The starting design was a 69-residue minibinder that lay with its arginine-rich first helix across an acidic face of its target, a phage protein from Pseudomonadota. Every structure and binding outcome described here came from computational prediction rather than measurement.

Target sequence: MSEEIKLIQPAPVLRDETGSFQHPDMPDFDEGDGDKVKAWVAEQGLKVTQARLEYADESVADRYFESGDPDFSYWEPDRPEGEGWFCLAIHDTDDGPVCWWARREVTP

Starting binder sequence: SLFRPDNPARRARDRRARAFIRRSMRFFRANGRDDLADRLEREKRARIGQLFSDAFLDEVLARVEAVAQ

A model of the two together, with the target as the first chain:
Amino acid sequence: MSEEIKLIQPAPVLRDETGSFQHPDMPDFDEGDGDKVKAWVAEQGLKVTQARLEYADESVADRYFESGDPDFSYWEPDRPEGEGWFCLAIHDTDDGPVCWWARREVTP
Amino acid sequence: SLFRPDNPARRARDRRARAFIRRSMRFFRANGRDDLADRLEREKRARIGQLFSDAFLDEVLARVEAVAQ
Repeated sequence: MSEEIKLIQPAPVLRDETGSFQHPDMPDFDEGDGDKVKAWVAEQGLKVTQARLEYADESVADRYFESGDPDFSYWEPDRPEGEGWFCLAIHDTDDGPVCWWARREVTP
Repeated sequence: SLFRPDNPARRARDRRARAFIRRSMRFFRANGRDDLADRLEREKRARIGQLFSDAFLDEVLARVEAVAQ
């Protein structure tokens, strides 16, 4: 009997007024849930990488950090090289905004 | 929730601290001190996922003041 696993799929990236986005099927993790995030990513068979606003174009990073304004809606996170990447999240952190890109890992 | 932070004052302090670090790197480069700018870039990258301590910011300020003299 084969096991059915609900796999997260790409969704429209609908950012709120500050530029935040959470994929509707991503669990609502809390700060300090790094082990739970890692376990979930593994269960899903995903490779996850982060783009950071701090390392975006200098004009974007300067605007965000120099303005004192928490709005980052103007940031368009760069998609990683390769095919199959989709966005899981865009949110602020202590290091500034990050975007989570995910792609299916091919498992033999 | 990770996606709905509940401490806006901490975020604002962190943004100001990072703006200061970015200005300091530009100041160093404008004053021919690419060595100090590059060092500061490395120190920043070593602190990914961490708040910048007051001690670290004070150290950077001291370097800025030394160059400005």

The binder's first helix offered Arg10, Arg11, Arg18, Arg22, Arg23 and Arg26 to the target's aspartates and glutamates, while its Ala19 rested against target Phe65. In the binder's N-terminal loop, Leu2 and Phe3 settled onto a more hydrophobic patch that included target Met26, Phe29, Ala89, His91 and Trp100. The second helix and the loop after it added contacts around target Glu54, Tyr55, Asp94 and Asp95.

The first design changed binder Leu51 to Thr, in the loop after the second helix, where leucine had leaned on target Asp94. The predicted interface was better than that of the starting design, and Thr51 was carried forward. Threonine made no lasting contact, but binder Arg15 and Arg22 gained salt bridges to target Asp92 and Glu54, respectively. The benefit may have been indirect, with a smaller side chain letting the first helix settle differently.

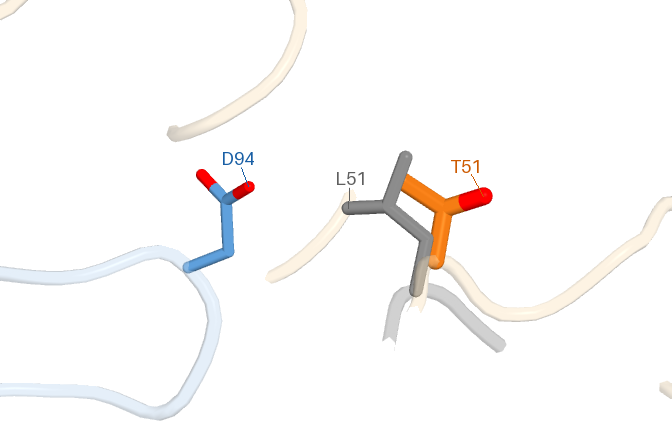
Binder Leu51 to Thr near target Asp94, with the old side chain in gray, the new one in orange and the target residue in blue. Here and below, any dashes link polar atoms that lie close in one sampled model; the text counts only contacts that most of the models share.

The next substitution was Ser1 to Gly at the binder's N-terminus, where serine had hydrogen-bonded to target Asp28 and, through its backbone, to Asp30. Introduced into the best design so far, it produced a predicted loss in binding. Glycine only grazed target Asp28, Phe29 and Asp30. Losing the hydroxyl and adding flexibility probably loosened the end of the chain.

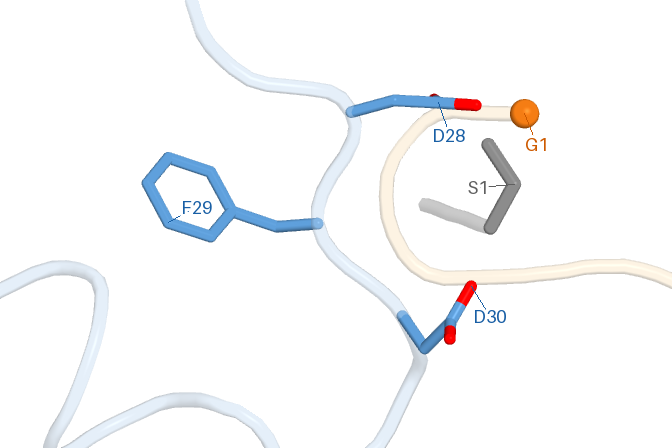
Binder Ser1 to Gly, with target Asp28, Phe29 and Asp30.

Binder Ala19, whose methyl group met target Phe65, was then changed to Gly. This variant was predicted to bind less tightly than the best design so far. Glycine scarcely reached target Phe65 and Glu66. The likely costs were a lost hydrophobic contact and glycine's weak tendency to form a helix.

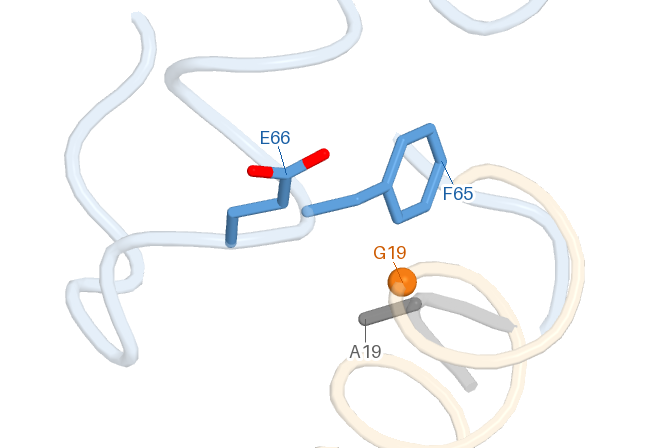
Binder Ala19 to Gly, with target Phe65 and Glu66.

At the same contact with target Phe65, another design changed binder Ala19 to Val. Engagement with the target was expected to be severely impaired. Valine touched both Phe65 and Glu66 of the target, and the contacts of nearby binder arginines shifted. A branched side chain may have been too bulky for this close approach, and valine also suits helices less well than alanine.

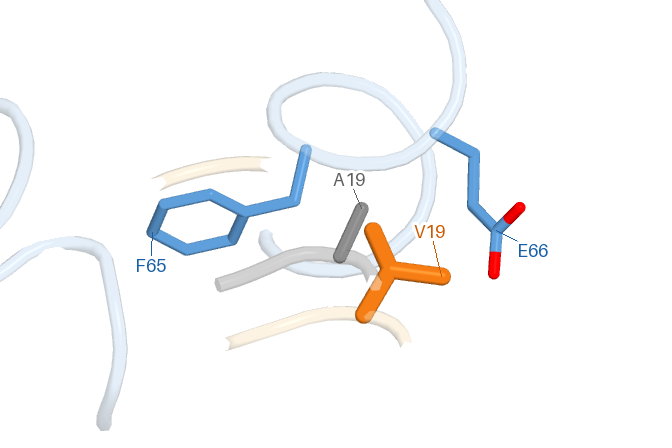
Binder Ala19 to Val beside target Phe65 and Glu66.

Phe3 to Gln replaced a ring in the binder's N-terminal loop that had rested on target Gln22, Ala89 and His91. The modelled interface was far worse than that of the best design so far. Glutamine left that patch and merely brushed target Glu31, suggesting that a flexible polar amide could not supply the aromatic ring's broad nonpolar surface.

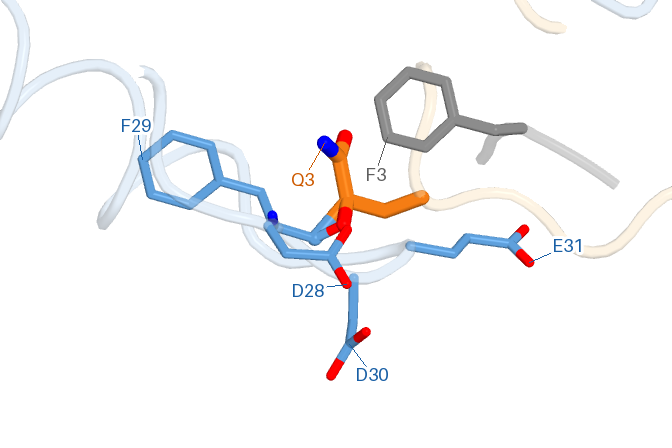
Binder Phe3 to Gln, with the old binder laid onto the new pose beside target Asp28, Phe29, Asp30 and Glu31.

In the binder's first helix, Arg22 to Trp replaced a residue that had formed salt bridges with target Glu54 and Asp62 and lain against Ala61 and Phe65. The substitution produced a large loss in computed binding. Tryptophan kept the nonpolar contacts and hydrogen-bonded to target Asp62, but a neutral ring cannot form salt bridges. Positive charge therefore seemed important here.

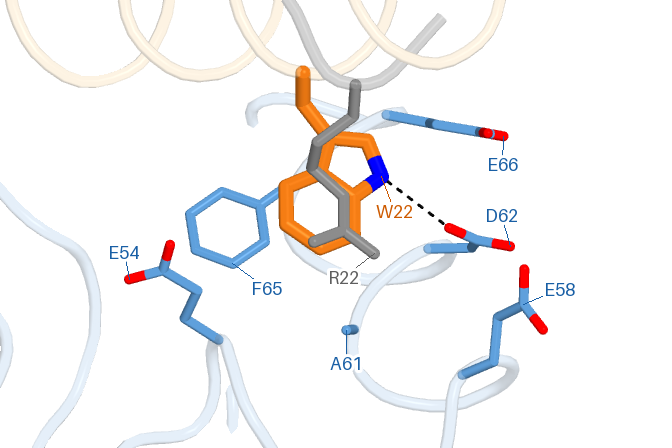
Binder Arg22 to Trp among target Glu54, Glu58, Ala61, Asp62, Phe65 and Glu66.

Arg11 to Ala shortened a side chain early in the same binder helix that had paired with target Glu31 and Asp94 and touched Asp92 and Thr93. The variant was predicted to hold the target less tightly than the best design so far. Alanine had no stable partner. Binder Phe3 gained contacts, but apparently these could not repay the lost charge pairing.

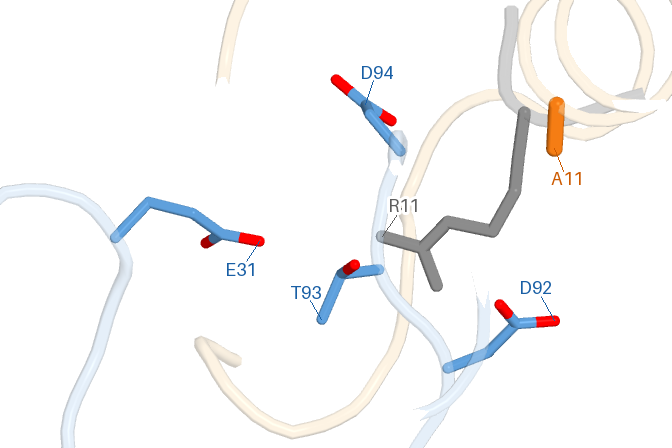
Binder Arg11 to Ala, with target Glu31, Asp92, Thr93 and Asp94.

Binder Asp6, in the N-terminal loop, had sat near the like charge of target Glu31. With Asp6 changed to Gly, engagement was expected to be impaired. Glycine removed the repulsion but formed no steady contact, and binder Arg15 and Arg22 lost salt bridges to target Asp92 and Glu54. Perhaps aspartate had helped to shape a loop that glycine left too flexible.

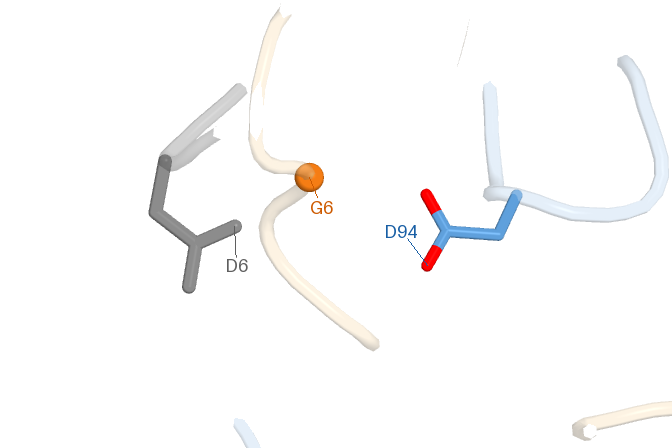
Binder Asp6 to Gly, with the old binder laid onto the new pose and target Asp94 drawn.

Arg23 to Asn altered a residue of the binder's first helix that had lain along target Glu66 and formed a salt bridge with it. The predicted interface was much poorer than that of the best design so far. Asparagine hardly reached target Glu66, and farther away binder Leu2 lost its hold on target Phe29. The position probably needed arginine's length, its charge or both.

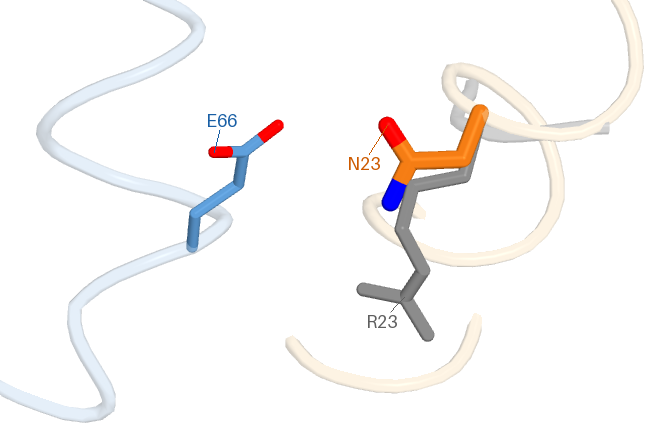
Binder Arg23 to Asn opposite target Glu66.

Next came Arg15 to Gln, in the middle of that binder helix, where arginine had touched target Tyr64 and Pro70 and paired with Asp92. It produced a predicted gain in binding, and Gln15 joined Thr51 in the best design so far. Glutamine hydrogen-bonded to the backbone of target Tyr64 and Asp69 and fitted against Tyr64, Phe65 and Gly68. A smaller, neutral residue seemed to suit this aromatic spot, even at the price of a salt bridge.

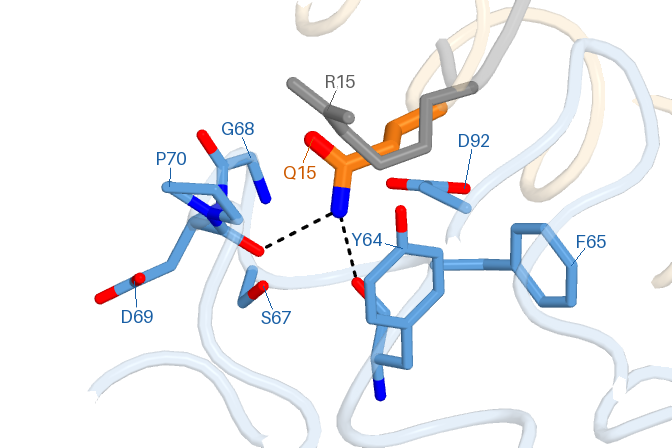
Binder Arg15 to Gln among target Tyr64, Phe65, Ser67, Gly68, Asp69, Pro70 and Asp92.

The neighboring binder residue, Asp14, had held its negative charge close to target Asp94. The Asp14 to Gln variant was predicted to bind more tightly than the best design so far, and it too was carried forward. Glutamine rested against target Asp94, while binder Phe3 gained contacts with target Phe29, Ala89 and Trp100. Relief of charge repulsion was the simplest explanation.

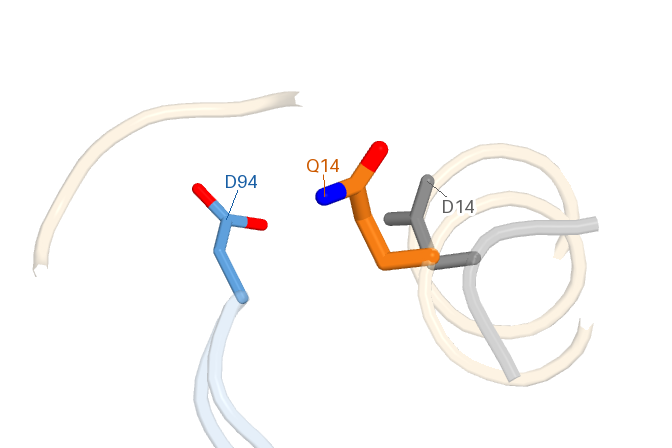
Binder Asp14 to Gln beside target Asp94.

The following design changed the binder's new Gln14 to His, at that same contact with target Asp94. Engagement was expected to weaken, so Gln14 stayed. Histidine kept the contact and added a hydrogen bond to it, but binder Ser1, Leu2 and Phe3 all lost interactions. The stiffer ring may have gained locally at the expense of the N-terminal loop.

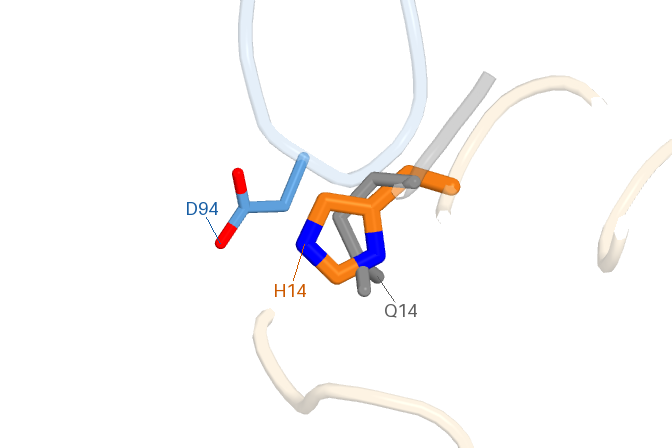
Binder Gln14 to His beside target Asp94.

Thr51 to His revisited the binder loop where threonine had only skimmed target Asp94. The computed interface was worse than that of the best design so far. Histidine made equally faint contact, and binder Arg10 lost its salt bridge to target Glu31. The local contacts did not explain the result, although histidine, like leucine, is larger than threonine.

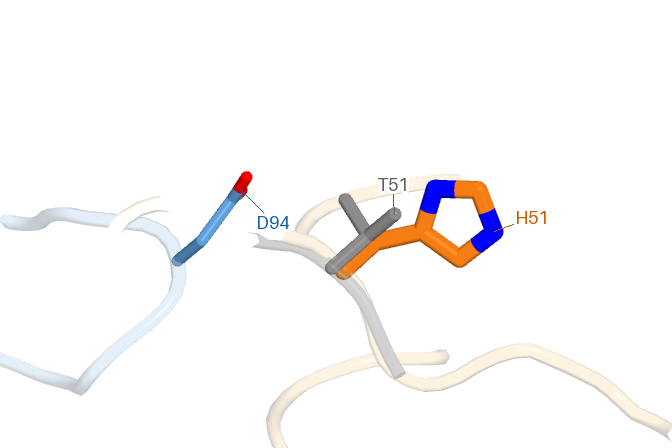
Binder Thr51 to His near target Asp94.

Ala19 to Met put a long, flexible side chain where the binder's alanine had met target Phe65. It produced a large predicted loss in binding. Methionine touched target Phe65 and Glu66, while binder Gln15 gave up its hydrogen bond to the backbone of target Tyr64 and found other partners. Since methionine is comfortable in helices, excess bulk was the likeliest problem it shared with valine.

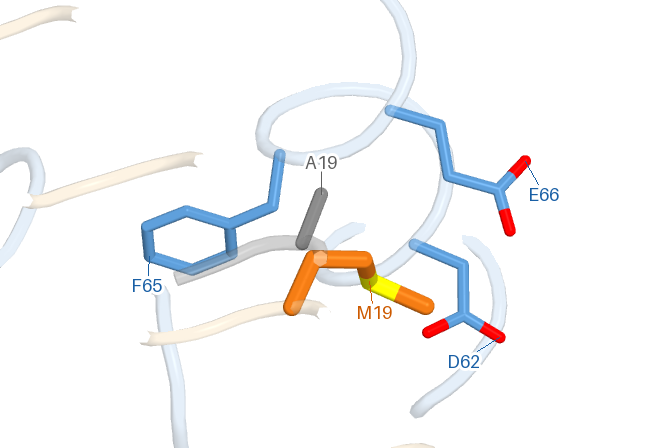
Binder Ala19 to Met, with target Phe65 and Glu66.

Arg22 to Glu reversed the charge of a binder residue that had paired with target Asp62, hydrogen-bonded to the backbone of Glu54 and lain against Ala61 and Phe65. The variant was predicted to bind far less tightly than the best design so far. Glutamate lost those contacts and sat near the negative charge of target Glu54. Together with the tryptophan result, this pointed to a need for positive charge.

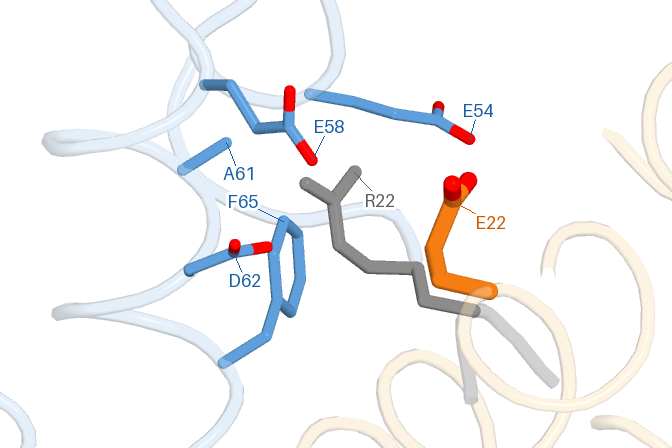
Binder Arg22 to Glu among target Glu54, Glu58, Ala61, Asp62 and Phe65.

Gln15 to Val replaced a binder side chain that had hydrogen-bonded to target Ser67 and the backbone of Tyr64 and Asp69, besides touching Tyr64, Phe65 and Gly68. Engagement was expected to be roughly preserved, and Gln15 was retained. Valine lay against target Tyr64 and Phe65 without those hydrogen bonds. Fitting against the aromatic residues may thus have mattered more than the polar contacts.

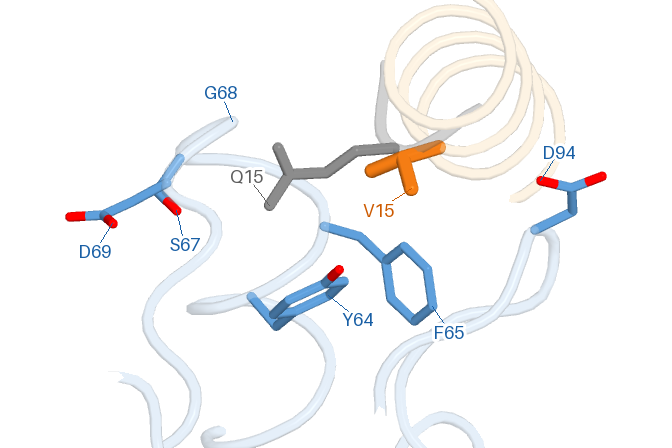
Binder Gln15 to Val, with target Tyr64, Phe65, Ser67, Gly68, Asp69 and Asp94.

Gln15 to Arg restored the binder's original residue in place of the glutamine nestled between target Tyr64 and Asp69. The predicted interface was far worse than that of the best design so far. Arginine returned to target Tyr64, Pro70 and Asp92, while binder Phe3 lost contact with target Met26, Phe29 and Trp100. Unlike glutamine and valine, arginine missed target Phe65, and accommodating its length may have disturbed the N-terminal loop.

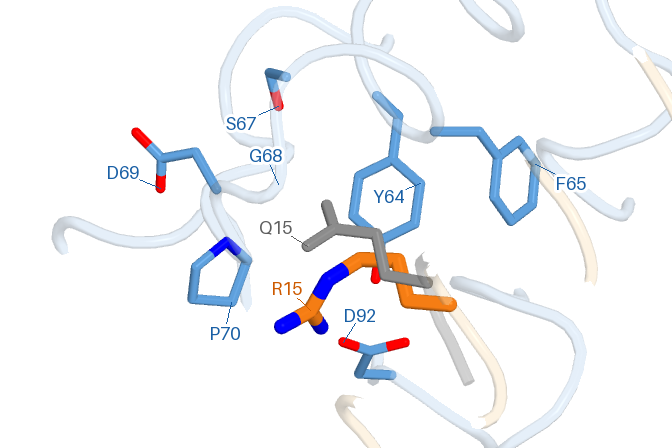
Binder Gln15 to Arg among target Tyr64, Phe65, Ser67, Gly68, Asp69, Pro70 and Asp92.

The best design overall combined three binder substitutions: Leu51 to Thr, Arg15 to Gln and Asp14 to Gln. It was predicted to bind far better than the starting design, and its interface was modelled with confidence.

Final binder sequence: SLFRPDNPARRARQQRARAFIRRSMRFFRANGRDDLADRLEREKRARIGQTFSDAFLDEVLARVEAVAQ

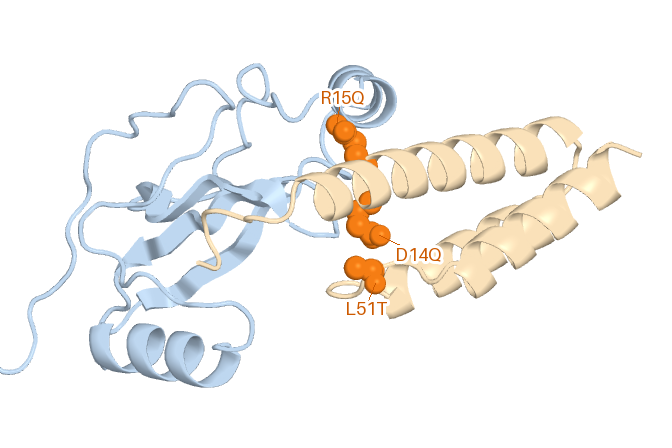
The whole final complex, with the target in pale blue, the binder in pale orange and the side chains that differ from the start as orange spheres.

Taken together, the predictions favored a binder that met this target's acidic residues with long, positive side chains. The direct evidence came from binder Arg11, Arg22 and Arg23, which ended up paired with target Asp92, Asp62 and Glu66, respectively. Binder Arg10, Arg18, Arg26 and Lys44 also formed salt bridges but were never varied. The N-terminal loop supplied another anchor, with aromatic Phe3 and the untested Leu2 on the patch around target His91 and Trp100, and binder Ser1 hydrogen-bonded to target Asp28.

Between the charges, the predictions favored neutral binder residues of suitable size: alanine at position 19 against target Phe65, glutamine or valine at 15 against target Tyr64 and Phe65, and glutamine at 14 and threonine at 51 near target Asp94. The binder features they disfavored were acidic residues at 14 or 22, arginine at 15, histidine at 14 or 51, and glycine at 1, 6 or 19. Among the costliest choices were giving up the ring at 3, adding bulk at 19 and removing the arginine at 22 or 23.